# Mutating a nanobody against an HPr family phosphocarrier protein

The target is an HPr family phosphocarrier protein from Paraburkholderia.

Target sequence: MENHRGLDAQEAARFALAASAFSSDIVCVANGRTVNGKDVMSVMSLRARRDTPVRILATGPDECAAVRILSDVLRASGNRSTQDASSHIQ

Starting nanobody, numbered sequentially along the chain: EVQLVESGGGVVQPGGSLRLSCAASGFTGYILVMYWYRQAAGIERELIASINGKGIKYYVDSVKGRFTISRDNSENTMYLQMNSLRAEDTGLYYCAALIVYPDDPVSFYWGQGTLVTVSS

Structure prediction before any mutation:
């Protein structure tokens, strides 16, 4: 892993490919940036480190499953600070 | 128990081709994404390709156009067709999978690896 300042290409690709399996639109928010969660380069641009809070917003027919599963994916990939944005709206 | 079993590695000349396979078994959930990683000597393991349940694929730039990932729709088997192989493609190739369970956390599983050697 060569990204000294945040979420590296490996972790971003793991997340974005998982996100792309859902019909819902997926948005990620971290470090003052809001990005398409299904795009590898966009997720990398968040520059999320292990302790960076990342919000996941899902909108669509499978939004509840998407938020739960993608939060777990981010936690398993080494980012330990994950916020579930849909939990208060559900 | 979950098993990911790679096969198809071997020794080839530069410009040659290999087809890797990964068979997943031993789980009750479903596979959300399957991945190929490789590890060259002295380097950390790197993701090179992945495919999800909708057939959406990702490749790193160094393998685009040379490698093709595919998945059998009715099986938990993934393939990596590697064409135009180069010396820098030498390494241990690992299969990995994200498996989703209804009531448990998502889990990431690794295979044992299959060796690919590209030498003239």
């Amino acid at each position: 892993m060569e990204n000294h300042r945040g979420l590296d290409a490996q972790e971003a690709a793991r997340f974005a490919l998982a996100a792309s399996a859902f019909s819902s639109d997926i948005v990620c928010v971290a470090n003052g940036r809001t990005v398409n969660g299904k795009d590898v380069m966009s997720v990398m641009s968040l520059r999320a480190r292990r302790d960076t809070p990342v919000r996941i917003l899902a909108t669509g027919p499978d939004e509840c499953a998407a938020v739960r599963i993608l939060s777990d994916v981010l936690r398993a990939s080494g980012n330990r600070s994950t916020q579930d944005a849909s939990s208060h709206i559900q | 128990e979950v098993q990911l079993v790679e096969s198809g590695g071997g020794v080839v000349q530069p410009g040659g081709s290999l087809r890797l396979s990964c068979a997943a078994s031993g789980f009750t959930g479903y596979i959300l994404v399957m991945y190929w990683y490789r590890q060259a000597a002295g380097i950390e393991r790197e993701l090179i390709a992945s495919i999800n349940g909708k057939g959406i694929k990702y490749y790193v730039d160094s393998v685009k156009g040379r490698f093709t990932i595919s998945r059998d729709n009715s099986e938990n088997t993934m393939y990596l067709q590697m064409n135009s192989l180069r010396a820098e493609d030498t390494g241990l190739y690992y299969c990995a999978a994200l498996i989703v369970y209804p009531d448990d956390p998502v889990s990431f599983y690794w295979g044992q690896g299959t060796l690919v050697t590209v030498s003239s």

All the structures and effects described here are computed predictions, and none has been tested in an experiment.

## S50→I

The S50→I form of the binder is predicted to grip the target less tightly than the starting design, which remains the incumbent. In the binder's CDR2 loop, S50 only grazes target L17, and with isoleucine there is no reliable model of the complex. A hydrophobic side chain beside a leucine sounds attractive, but there may be too little room for this one.

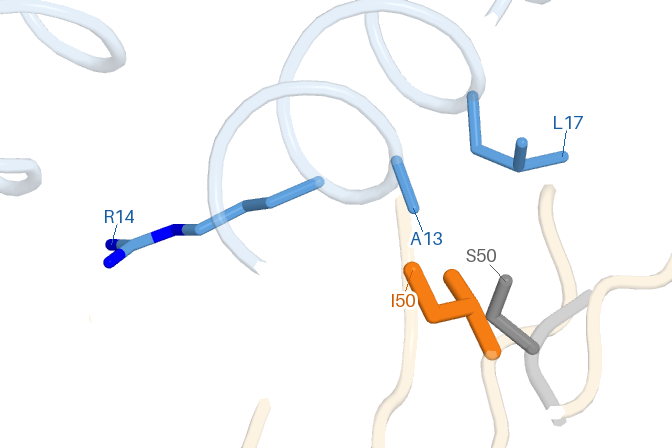
S50→I with target A13, R14 and L17, showing the old side chain in gray, the new one in orange and the target's residues in blue. The close-ups each come from a single predicted structure, whose polar contacts are dashed; the description keeps to bonds found in a majority of the models.

## I56→L

Introduced into the incumbent, I56→L produces a loss in predicted binding. I56, also in CDR2, rests against target L17 and S20, whereas the leucine candidate cannot be placed with confidence. The two side chains are equal in size and similarly greasy, which suggests that the position of the branch matters. Isoleucine stays.

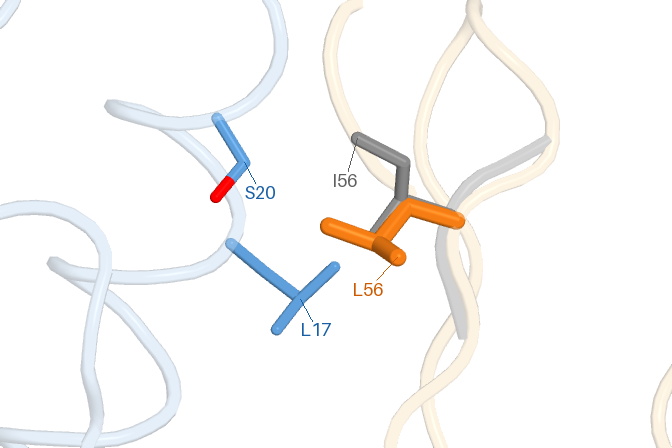
I56→L beside target L17 and S20.

## V106→L

With V106→L in the binder, the computed affinity is severely compromised. In CDR3, V106 lies against target I69 and D72 and hydrogen-bonds to D72 through its own backbone. The candidate has no dependable bound structure, but a plausible reading is that a longer side chain keeps this stretch of backbone from approaching the target helix.

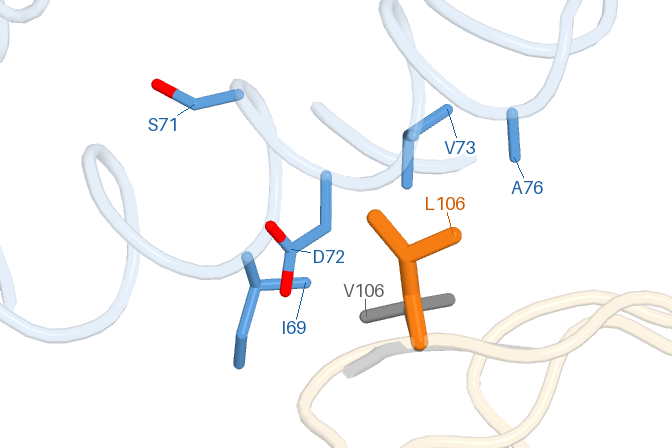
V106→L laid onto the earlier design's pose, with target I69, S71, D72, V73 and A76.

## V100→I

The V100→I variant's predicted engagement with the target fades sharply. V100 in CDR3 makes a hydrophobic contact with target I69, and how the isoleucine version would dock is uncertain. The mutation adds just one carbon, so the existing fit may be snug. The starting design is still the incumbent.

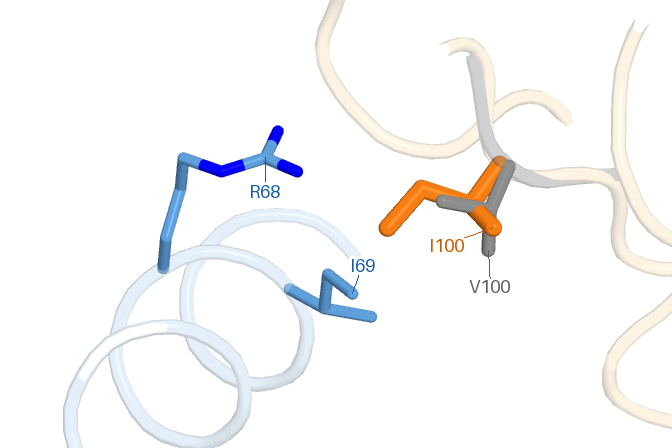
V100→I superimposed on the earlier design's pose, with target R68 and I69.

## F108→D

With F108→D, the binder may well bind more avidly, according to the prediction. The phenylalanine in CDR3 leans on target R14, while aspartate forms a salt bridge with it. Elsewhere, binder L47 loses its contact with target A13, and binder L98 loses its contact with target V73. Pairing the arginine with a negative charge appears to outweigh the lost packing, and this candidate becomes the incumbent.

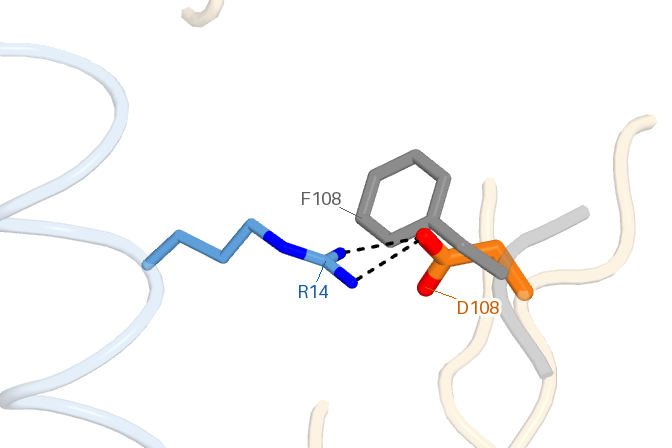
F108→D next to target R14.

## D104→N

The D104→N form is expected to hold the target about as tightly as the incumbent. Aspartate and asparagine alike only brush target R68 from this CDR3 position. A charge that is merely near an arginine seems to contribute little, and D104 is retained.

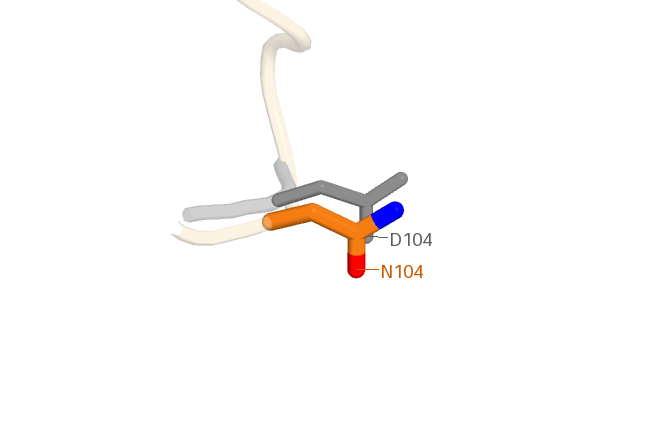
D104→N, with no target residue close enough to be drawn.

## N52→W

Placed in the incumbent, N52→W produces a large loss in modelled binding. N52 in CDR2 hydrogen-bonds to the backbone of target L17 and nestles against target L17 and A21. No trustworthy pose emerges with tryptophan, whose large rings probably can neither fit so close to the helix nor reproduce the amide's hydrogen bond. Asparagine stays.

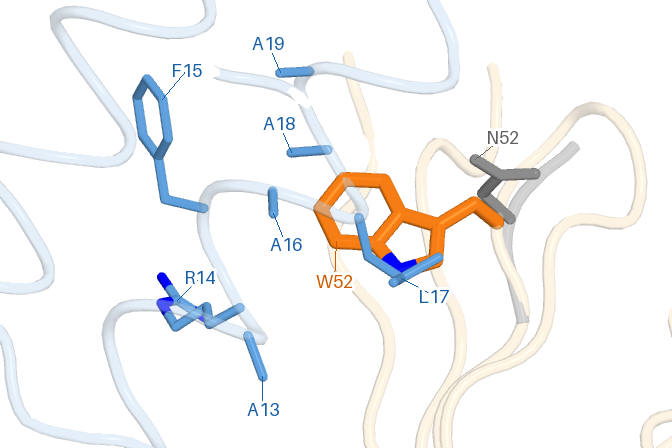
N52→W laid onto the earlier design's pose, alongside target residues A13 through A19.

## V100→F

Introduced into the binder, V100→F gives a lower predicted affinity. Phenylalanine still meets target I69, as valine does, so the contacts alone do not explain the loss. Both larger residues tried here fare worse than valine, hinting at a preference for a compact side chain, though size cannot be the whole story when the ring can be accommodated. V100 is kept.

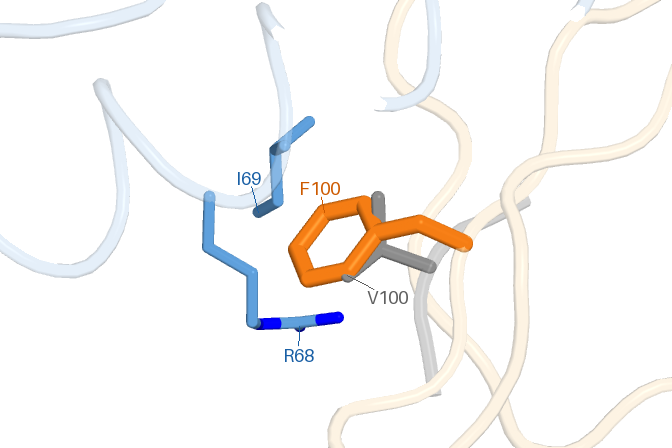
V100→F with target R68 and I69.

## I51→V

The I51→V variant's engagement with the target likely remains steady, going by the prediction. Either side chain leaves this CDR2 position in only marginal contact with target L17. Trimming a carbon apparently removes nothing the interface relies on, and the incumbent is unchanged.

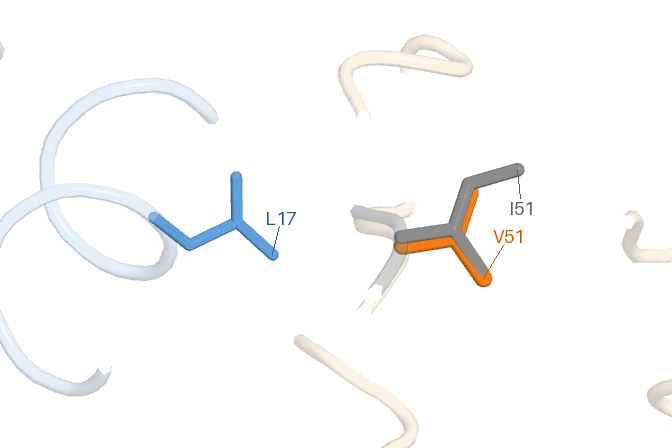
I51→V near target L17.

## V106→A

With V106→A, the binder is predicted to bind more avidly. Alanine gives up valine's contact with target I69 but keeps both the packing and the backbone hydrogen bond to target D72. Nearby, binder L98 regains its contact with target V73, and the backbone of binder Y101 gains a hydrogen bond to target R68.

A smaller side chain may let CDR3 settle better along the helix, which would also fit the poor result with leucine. The new incumbent carries F108→D and V106→A.

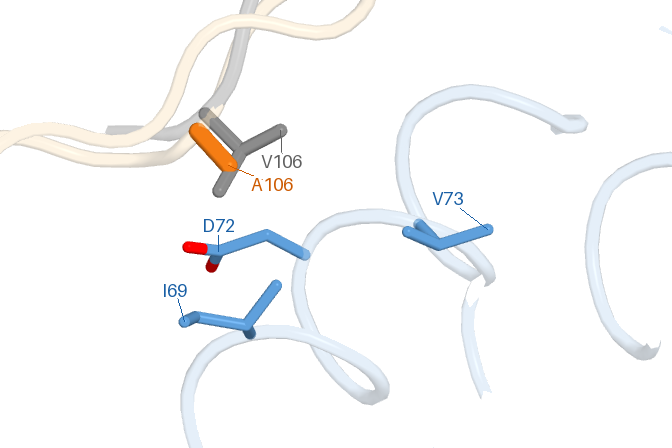
V106→A with target I69, D72 and V73.

## Y35→Q

The Y35→Q form has a looser computed grip on the target. In the incumbent, Y35 of CDR1 lies against target R14, and glutamine keeps that partner. The difference may be in the quality of the contact, since a flat aromatic ring offers arginine a broader, more rigid surface than a flexible amide does. Tyrosine stays.

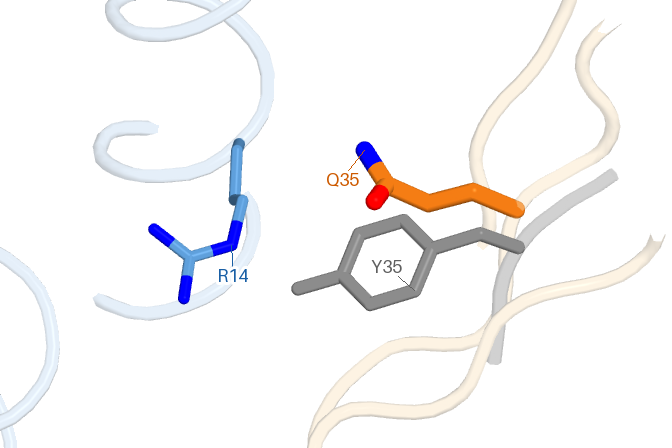
Y35→Q beside target R14.

## I51→W

Introduced into the incumbent, I51→W produces a steep drop in predicted binding and is set aside. Isoleucine's glancing touch on target L17 gives way to no consistent target contact at all. That seems too small a change to explain so large a loss. Since valine is tolerated here, tryptophan's bulk may be disturbing the shape of CDR2 itself.

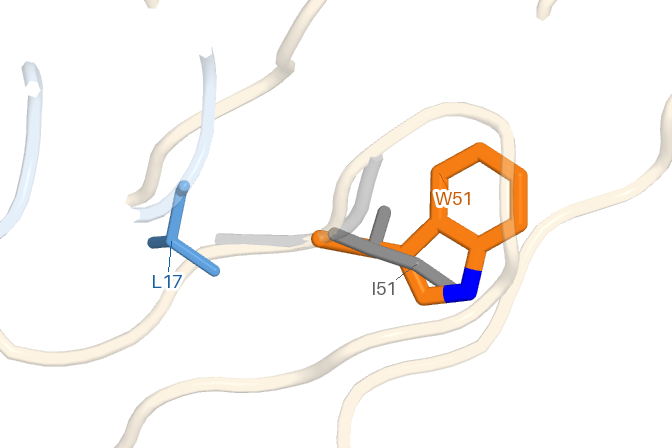
I51→W near target L17.

## D108→K

D108→K leaves the binder with a badly compromised computed affinity. The mutation removes the acid that pairs with target R14, and the candidate cannot be confidently docked. Lysine would put one positive charge next to another, so the result supports the idea that charge complementarity underlies aspartate's advantage. D108 remains.

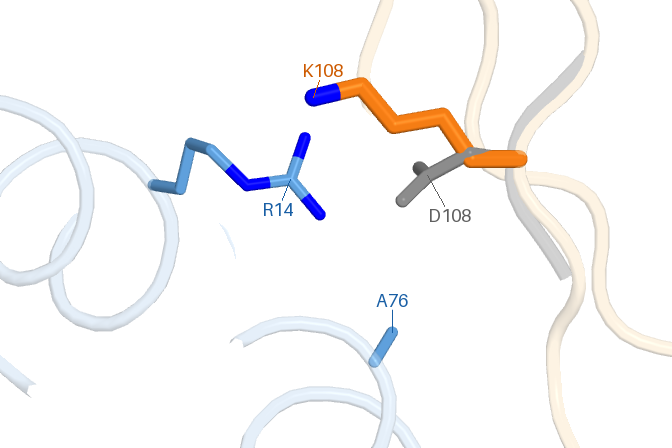
D108→K superimposed on the earlier design's pose, with target R14 and A76.

## Y35→E

The Y35→E variant's engagement with the target is expected to fade. Glutamate trades tyrosine's packing on target R14 for a salt bridge to the same residue. With binder D108 already paired to that arginine in the incumbent, another acid may add too little to repay the loss of the ring. A new salt bridge is no guarantee of a better design, and Y35 is kept.

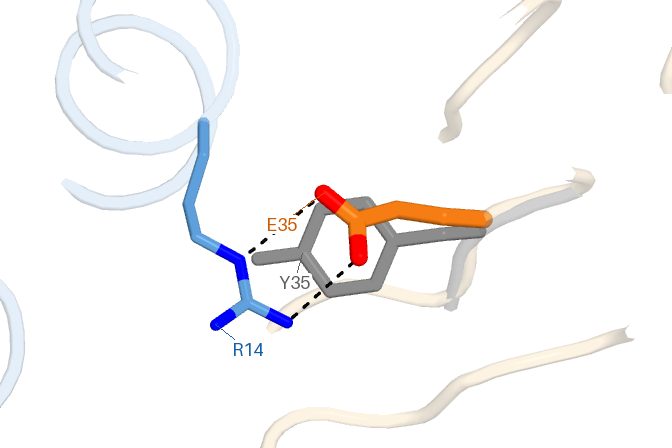
Y35→E beside target R14.

## L32→M

With L32→M, the prediction is that the binder may well bind far less avidly. L32 in CDR1 sits against a hydrophobic patch formed by target A18, A21 and F22. Methionine keeps these contacts and also reaches target I69, so the contacts do not account for the drop. Perhaps branched leucine fits the patch better than a longer, more flexible chain. Leucine stays.

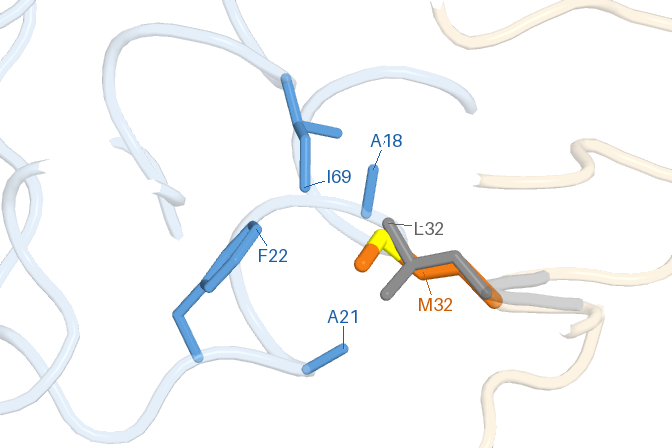
L32→M with target A18, A21, F22 and I69.

## G53→T

The G53→T form is predicted to grip the target more tightly. Glycine at this CDR2 position has no lasting contact with the target, and threonine just skims target A21. So light a touch is a thin explanation, and replacing flexible glycine may instead steady the loop beside binder N52. The mutation joins F108→D and V106→A in the incumbent.

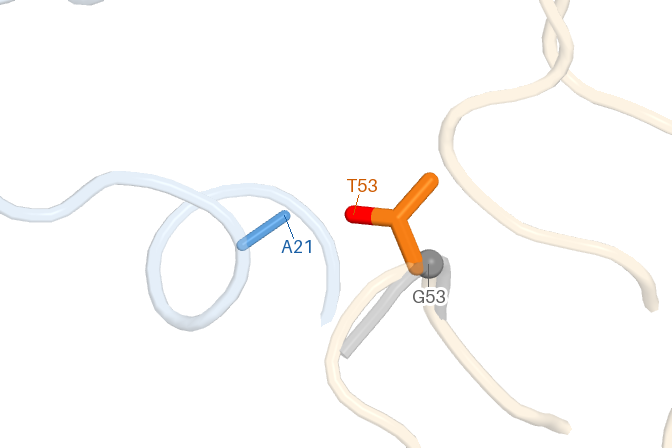
G53→T near target A21.

## P102→W

Added to the incumbent, P102→W produces a loss in computed binding. Despite its size, tryptophan makes only the faint contact with target R68 that proline does, while binder L98 loses its packing on target V73. Proline may help hold CDR3 in a useful shape, and it is retained.

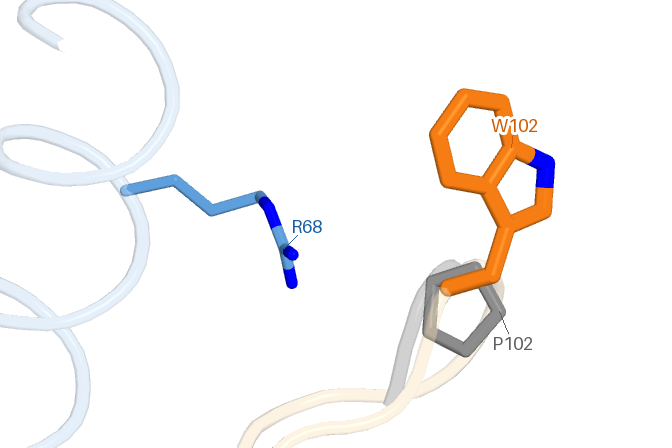
P102→W near target R68.

## Y35→F

Introduced into the binder, Y35→F gives a predicted affinity that is essentially conserved. Phenylalanine rests on target R14 as tyrosine does. Taken with the losses for glutamine and glutamate, this suggests that the ring matters and the hydroxyl is dispensable. The incumbent keeps Y35.

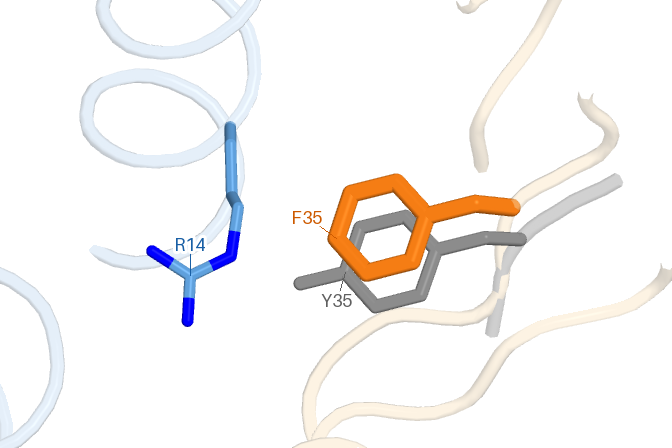
Y35→F beside target R14.

## T53→S

The T53→S variant's modelled engagement with the target remains about steady. Serine skims target A21 much as threonine does, and binder L98 slips off target V73 at no evident cost. Threonine's methyl group seems unnecessary, consistent with the benefit coming from having a small side chain in place of glycine. T53 stays.

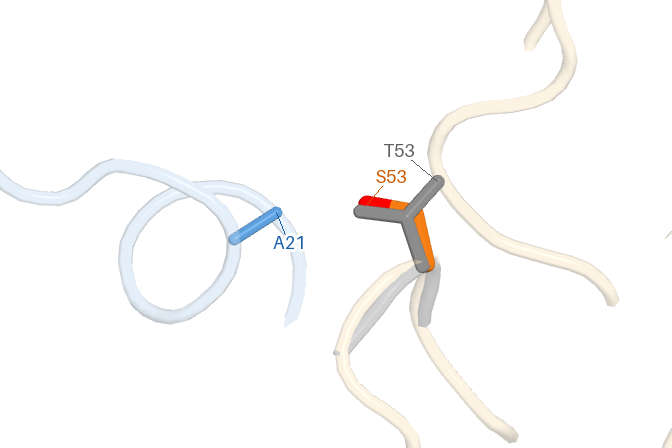
T53→S near target A21.

## G53→T, V106→A and F108→D together

The best design overall carries G53→T, V106→A and F108→D. It is predicted to bind far better than the starting nanobody, and its interface is modelled with confidence.

Final sequence: EVQLVESGGGVVQPGGSLRLSCAASGFTGYILVMYWYRQAAGIERELIASINTKGIKYYVDSVKGRFTISRDNSENTMYLQMNSLRAEDTGLYYCAALIVYPDDPASDYWGQGTLVTVSS

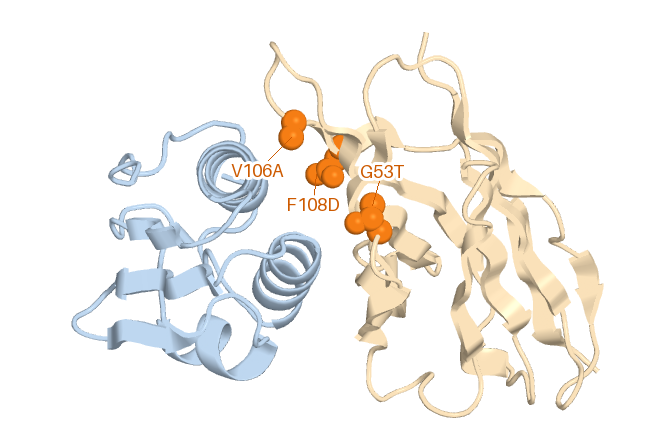
The whole final complex, with the target in pale blue, the binder in pale orange and the side chains that differ from the start as orange spheres.

## What this target wants from a binder

Around target R14, the predictions favor a division of labor: aspartate at binder position 108 for a salt bridge, and tyrosine or phenylalanine at binder position 35 for packing.

Along the mostly hydrophobic surface from target A13 to F22, they favor closely fitted side chains. Binder L32, V33, K54, I56 and Y58 supply packing, while binder N52 also hydrogen-bonds to the backbone of target L17. Of these, only L32, N52 and I56 are varied, and each outperforms its replacement. Just beside them, binder position 53 suits threonine or serine, and position 51 suits isoleucine or valine.

Against the target helix bearing R68, I69, D72 and V73, the predictions favor compact residues, with valine at binder position 100 and alanine at 106. In the final model, binder L98 adds packing on target V73, and the backbone of binder Y101, D104 and A106 provides the hydrogen bonds.

On the binder, the predictions argue against a positive charge at 108, losing the ring at 35, and added bulk at 50, 51, 52, 100, 102 or 106. They also favor caution with swaps that look conservative, such as L32→M and I56→L, because shape appears to matter on this surface as well as hydrophobicity.